The target is an ester cyclase from Parvibaculaceae, or possibly one domain of it: MDMHNFAKTAQTAFNARDIKTLATQWADDLEYLGPDGAPVTGKEHSIAREEAIWAGVPDIKVSLTCFTAEGDRGVLQGTMSGTHTGTLSTADGTFPPTGKKVVIDFVALFDFENGLAKRERVYYDRAALAAQLTGA

The starting binder is a nanobody (VHH) of 118 residues: QVKLEESGGGLVQAGGSLRLSCAASGSISSIYQYGWFRQAPGKEREFVADIKVSDDTTYYADSVKGRFTIYRDNYKNTVYLQMNSLKPEDTAVYYCNANDRKKGEAYWGQGTQVTVSS

Here is the predicted structure of the unmutated complex.
């Protein structure tokens, strides 16, 4: 797997709000597992998830800092940052706008099939994000 | 290149009313949401109200519901905040915000001072 091209495409498309290009890297039956949920199958759910992020944090940018692959398994590390000026849906609930800066350090694990992301598992500190949104 | 210019702040007695205005200019065609935020001295900025461009759907912070109304004049590209039944706790600098998720930008005005005296 060319993890460098995968990562560059994902970062560029996300930051440009180019959902069509971003989704070209996903299998139609992409399985997603976030920090707190059961697996959800279908790339339409991942499309909706990205659009919800953009709605809640309209100026969000992702910066990918590390990527590696072994065969058809890849790992990305990165940071998302922006200002919480829209309604944001997260694993911990829906947050009305706060005007606060948000910073999320994350790791995403990918399994690839036929050059497409078939499984994605995402890790980040839920407590740290909740504290930023609530001021704790 | 979006410019937001607030006006209408001032000194008012408790129980009084003010209307804030935010004039938007520049590349505003893809802005999907306008809002008002406020910041009292020594406190973090907090949400007041917002309005969606597509259908004028509004949302309010609990502390202002029933007292404040956000609305738009599409011809003037202006967003208003009508503030009624003002309390000393409403004293703050009020900031206009505009969100453009397609460009990945959030725009802010420079703020207008509202002071509510007892």
């Amino acid at each position: 797997m060319d993890m460098h091209n995968f990562a560059k495409t994902a970062q560029t498309a996300f930051n440009a709000r180019d959902i069509k290009t971003l989704a070209t890297q996903w299998a139609d039956d992409l399985e997603y597992l976030g920090p707190d949920g059961a697996p959800v199958t279908g790339k339409e759910h991942s499309i909706a998830r990205e659009e919800a992020i953009w709605a809640g944090v309209p100026d969000i940018k992702v910066s990918l800092t590390c990527f590696t692959a072994e065969g058809d398994r890849g790992v990305l590390q990165g940071t998302m940052s922006g200002t919480h000026t829209g309604t944001l849906s997260t694993a911990d609930g829906t947050f009305p706008p706060t005007g606060k800066k948000v910073v999320i350090d994350f790791v995403a694990l990918f399994d690839f099939e036929n050059g497409l992301a078939k499984r994605e598992r995402v890790y980040y500190d839920r407590a740290a994000l909740a504290a930023q949104l609530t001021g704790a | 290149q979006v410019k937001l210019e607030e006006s209408g702040g001032g000194l008012v007695q408790a129980g009084g009313s003010l209307r804030l205005s935010c004039a938007a200019s520049g590349s505003i065609s893809s802005i999907y949401q306008y809002g008002w935020f406020r910041q009292a001295p020594g406190k973090e900025r907090e949400f007041v109200a917002d309005i969606k461009v597509s259908d004028d759907t509004t949302y309010y912070a609990d502390s202002v519901k029933g007292r404040f109304t956000i609305y738009r004049d599409n011809y003037k590209n202006t967003v208003y905040l009508q503030m009624n039944s003002l309390k000393p706790e409403d004293t703050a600098v009020y900031y206009c915000n505009a969100n453009d998720r397609k460009k990945g930008e959030a725009y802010w005005g420079q703020g207008t001072q509202v002071t509510v005296s007892s």

The site is mostly loops, including target P58, D59, T85 and P96 to T98, bordered by helical W54 and A55 and strand residues G99 and K100. Numbering runs sequentially along each chain and follows no antibody scheme. Every structure and binding effect described here is computed, not measured.

The binder's CDR3 sets R101 against target W54, A55 and P58, while its N99 hydrogen-bonds to target T85. Its framework also takes part: F37, F47 and W108 together cover target T85 and P97 to G99, binder E44 forms a salt bridge with target K100, and binder R45 hydrogen-bonds to the backbone of target G99. All edits are to the binder, and each mutant is compared with the current lead, initially the starting design.

G104->I, in CDR3, comes out behind in the prediction. The glycine only grazes target R17, P58, D59 and K61, and with isoleucine the binder has no reliable placement. A branched side chain may crowd the site or disturb the loop.

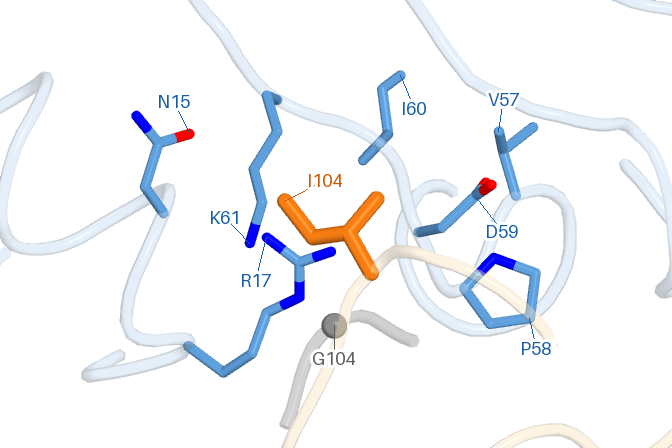
G104->I overlaid on the earlier pose, with the old residue gray, the new one orange, and target residues including R17, P58, D59 and K61 blue. In every panel, a dashed line is a polar contact in that particular model; the description keeps to bonds found in a majority of the models.

With D100->N, also in CDR3, predicted affinity is lower. The aspartate makes only marginal contact with target P58, and the mutant's pose is uncertain. The edit removes a charge while keeping nearly the same shape, but the contacts do not explain the loss.

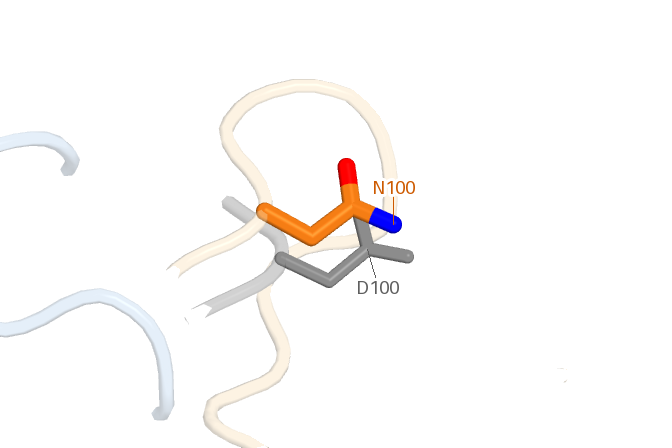
D100->N, with no target residue near enough to be drawn.

Y59->S + N99->T is predicted to be deleterious. In the current lead, Y59 of CDR2 rests on target P96, while binder N99 lies against target P58 and hydrogen-bonds to both backbone and side chain of target T85. The mutant cannot be placed with confidence. Shorter side chains may fail to reach these partners, though neither edit can be blamed alone.

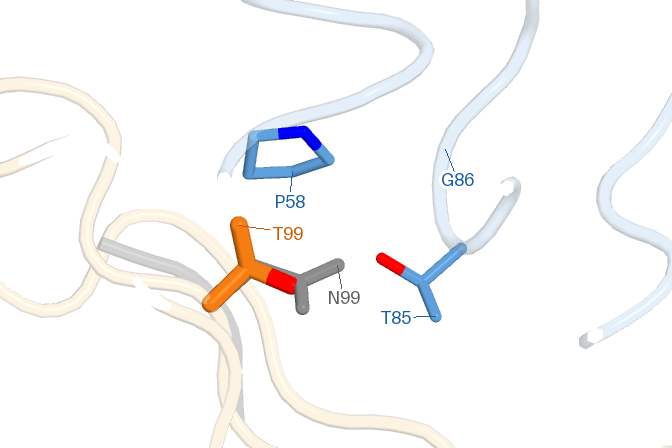
N99->T overlaid on the earlier pose, beside target P58, T85 and G86.

A106->V, in CDR3, comes out far ahead in the prediction and becomes the current lead. Alanine meets only target D59, whereas valine also reaches target P58 and T85. Its added methyl groups probably fill spare room between the two target loops. The gain comes even though binder Q33 loses its hydrogen bond to the target T85 backbone and binder N97 loosens from the same residue.

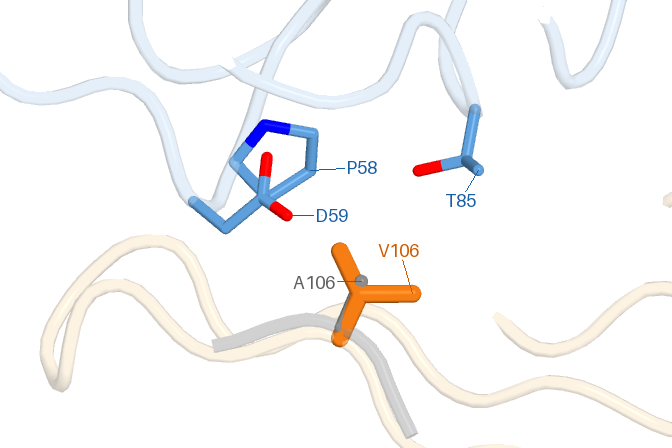
A106->V with target P58, D59 and T85.

For G104->L, predicted affinity is much lower. The glycine's light contacts around target P58 and D59 give way to an uncertain pose. Leucine branches farther from the backbone than isoleucine, so the branch point is unlikely to be the whole problem.

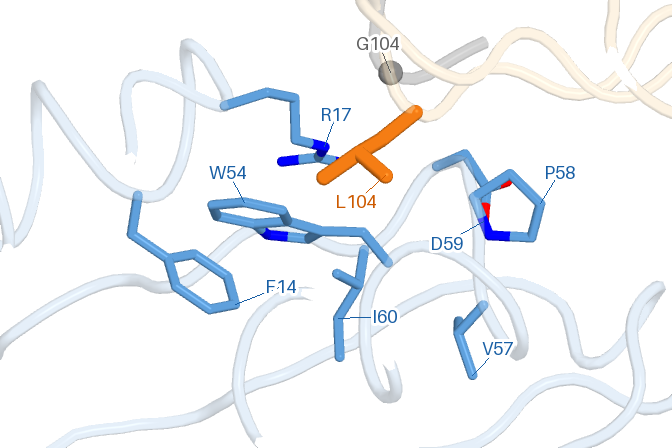
G104->L superimposed on the earlier pose, near target R17, W54, P58 and D59.

N97->T + G104->W falls far behind in the prediction. Both CDR3 positions make little contact beforehand, the first with target T85 and the second with target R17, P58, D59 and K61. No dependable complex emerges for the mutant. The bulky indole is a plausible cause, but its effect cannot be separated from the threonine's.

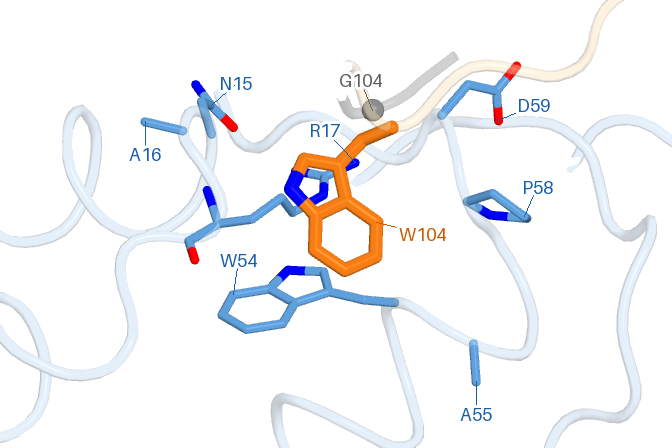
G104->W superimposed on the earlier pose, near target R17, W54, A55, P58 and D59.

G104->S is predicted to be strongly deleterious. Serine is small and polar, seemingly suited to the charged target residues R17, D59 and K61 that the glycine skirts, yet the pose is again unreliable. This suggests that the loop needs a backbone conformation or a close fit that only glycine allows.

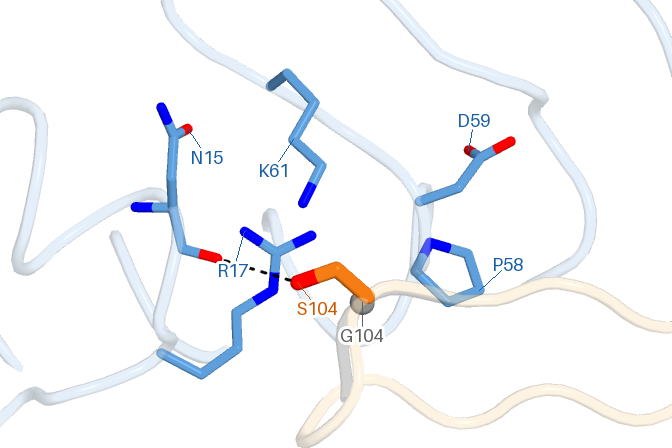
G104->S with target N15, R17, P58, D59 and K61.

G104->E lowers predicted affinity sharply. A carboxylate could in principle turn the glycine's faint contact with target R17 or K61 into a salt bridge, but no trustworthy pose supports one. Nearby complementary charge apparently does not make up for losing glycine.

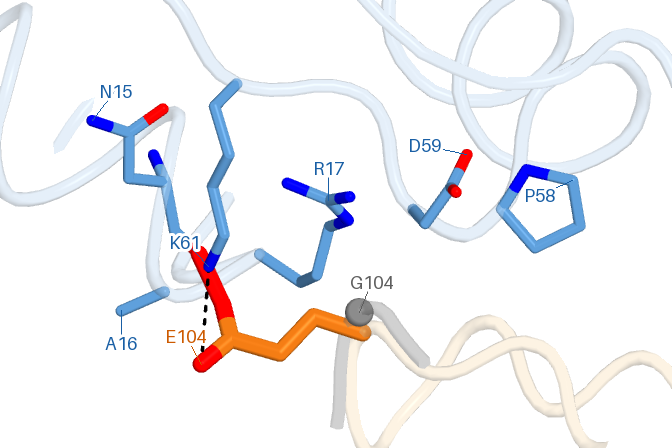
G104->E among target residues including R17, P58, D59 and K61.

Y32->M + Y59->I is predicted to be beneficial, and both edits are carried forward. Binder Y32, in CDR1, lies against target A55 and P58 and hydrogen-bonds to the A55 backbone, whereas methionine keeps no stable contact. At binder position 59, the tyrosine's packing against target P96 gives way to a glancing contact with target T87. These losses do not explain the gain, and the share of each edit is unknown.

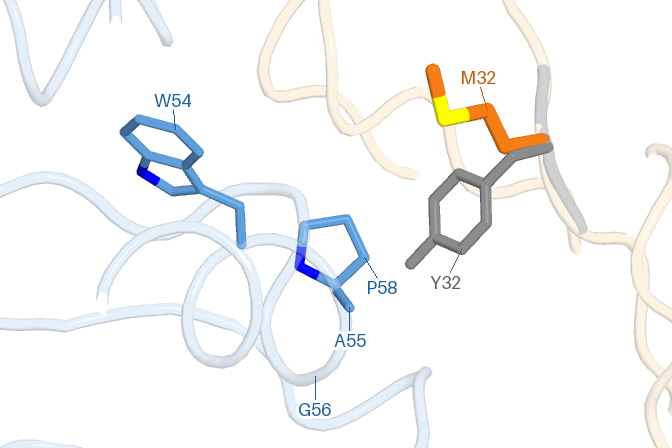
Y32->M with target W54, A55, G56 and P58.

G104->F comes out far behind in the prediction. In the current lead the glycine still just brushes target R17, P58, D59 and K61. An aromatic ring might stack on the arginine or proline, but the mutant finds no convincing pose, consistent with a need for glycine.

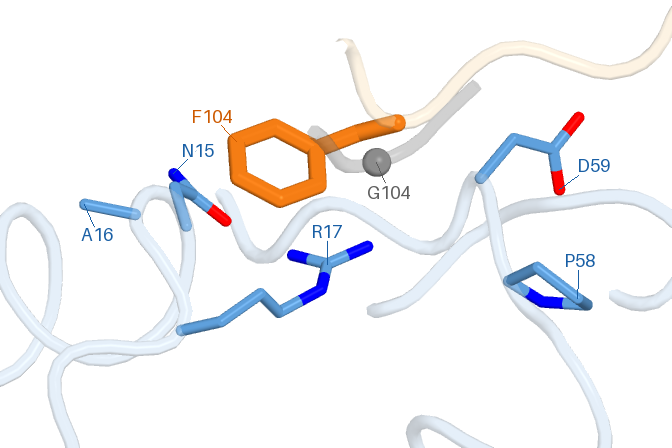
G104->F with target N15, A16, R17, P58 and D59.

R101->V, in CDR3, raises predicted affinity and joins the current lead. Valine keeps the arginine's packing against target W54, A55 and P58, although the hydrogen bond from the binder backbone to target R17 disappears. This patch is nonpolar, so a compact hydrocarbon side chain may cover it at less cost than a long, flexible, charged one.

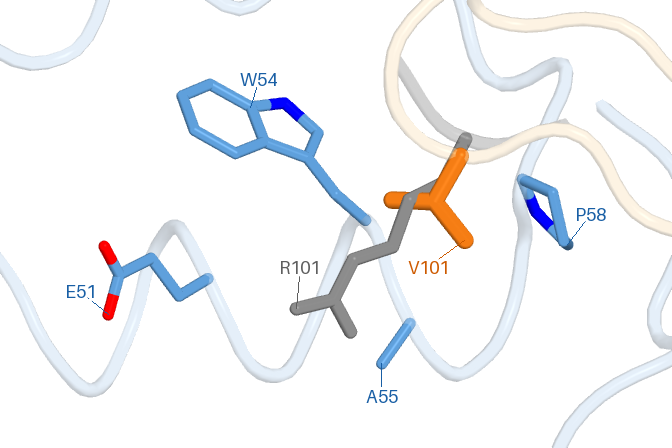
R101->V with target E51, W54, A55 and P58.

With V101->P + G104->D, predicted affinity is far lower. The mutant has no reliable pose, so it is unclear whether the packing against target W54, A55 and P58 survives. Proline restricts the backbone and removes its amide hydrogen, but losing the glycine could be enough by itself, and the proline cannot be judged separately.

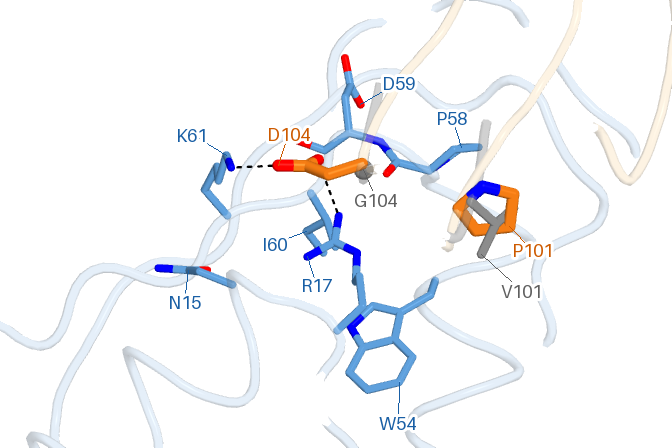
V101->P + G104->D near target R17, W54, P58, D59 and K61.

E105->A, in CDR3, is predicted to be roughly neutral, and the current lead keeps its glutamate. Either side chain only skims target P58 and D59. Removing a negative charge near the target aspartate brings no clear benefit, which suggests that this side chain contributes little.

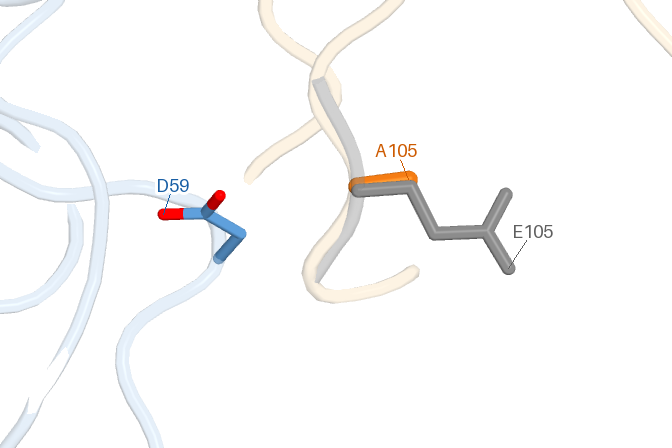
E105->A beside target D59.

D50->F, in CDR2, comes out ahead in the prediction and is kept. Aspartate scarcely reaches target P97, while phenylalanine sits against it. Aromatic faces pair well with proline rings, a likely source of the gain. Elsewhere, binder Q33 gains a hydrogen bond to the backbone of target A55, and binder N97 takes over from binder N99 in packing against target T85.

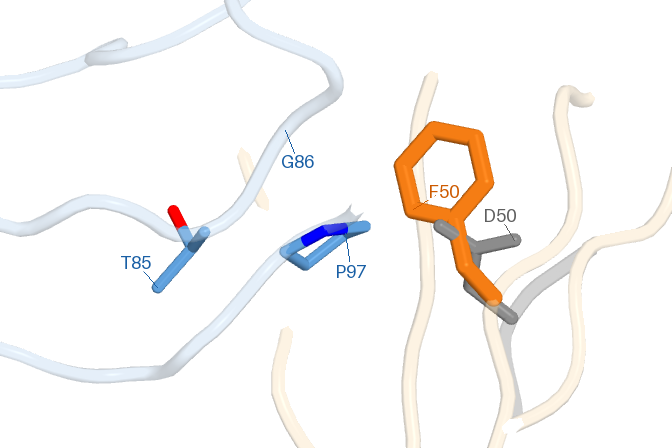
D50->F with target T85, G86 and P97.

I59->P is predicted to be deleterious and is not retained. Isoleucine lies at the fringe of target T87 and P96, and proline actually settles more closely against P96. The contacts therefore do not account for the result; proline may strain the binder's backbone in CDR2.

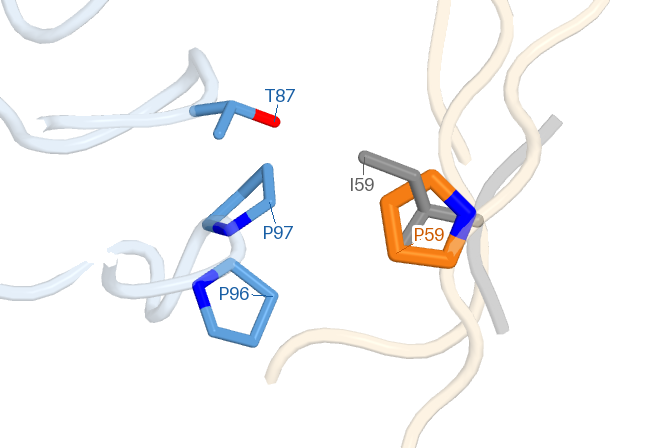
I59->P with target T87, P96 and P97.

The best design overall carries Y32->M + D50->F + Y59->I + R101->V + A106->V. It comes out far ahead of the starting design in the prediction, and its interface is modelled with confidence.

Its sequence is: QVKLEESGGGLVQAGGSLRLSCAASGSISSIMQYGWFRQAPGKEREFVAFIKVSDDTTIYADSVKGRFTIYRDNYKNTVYLQMNSLKPEDTAVYYCNANDVKKGEVYWGQGTQVTVSS

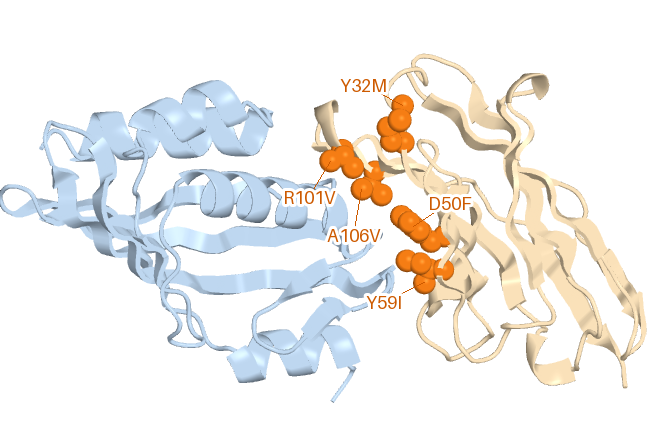
The whole final complex, with the target pale blue, the binder pale orange, and side chains that differ from the start as orange spheres.

Against this target, the predictions favor nonpolar side chains fitted around target P58 and P97. Valine at binder 106, against target P58 and D59, gives the largest predicted gain. Valine at binder 101 suits the patch of target W54, A55 and P58, and phenylalanine at binder 50 suits target P97. Binder M32 and I59 are favored as a pair, for no reason evident in their contacts.

The modelled interface also rests on the framework aromatics F37, F47 and W108, which cover target T85 and P97 to G99. Polar links surround them: binder N99 to target T85, binder E44 to target K100, and binder R45 and Q33 to the target backbone at G99 and A55, respectively. None of these binder residues is edited alone, so the case for keeping them is structural.

Above all, the predictions favor leaving glycine at binder 104, where every replacement tried, whether small, bulky or charged, comes out behind. They also disfavor asparagine at binder 100, proline at binder 59, and the combination Y59->S + N99->T. A residue that hardly meets the target is not necessarily free to change, and a closer contact does not always raise predicted affinity.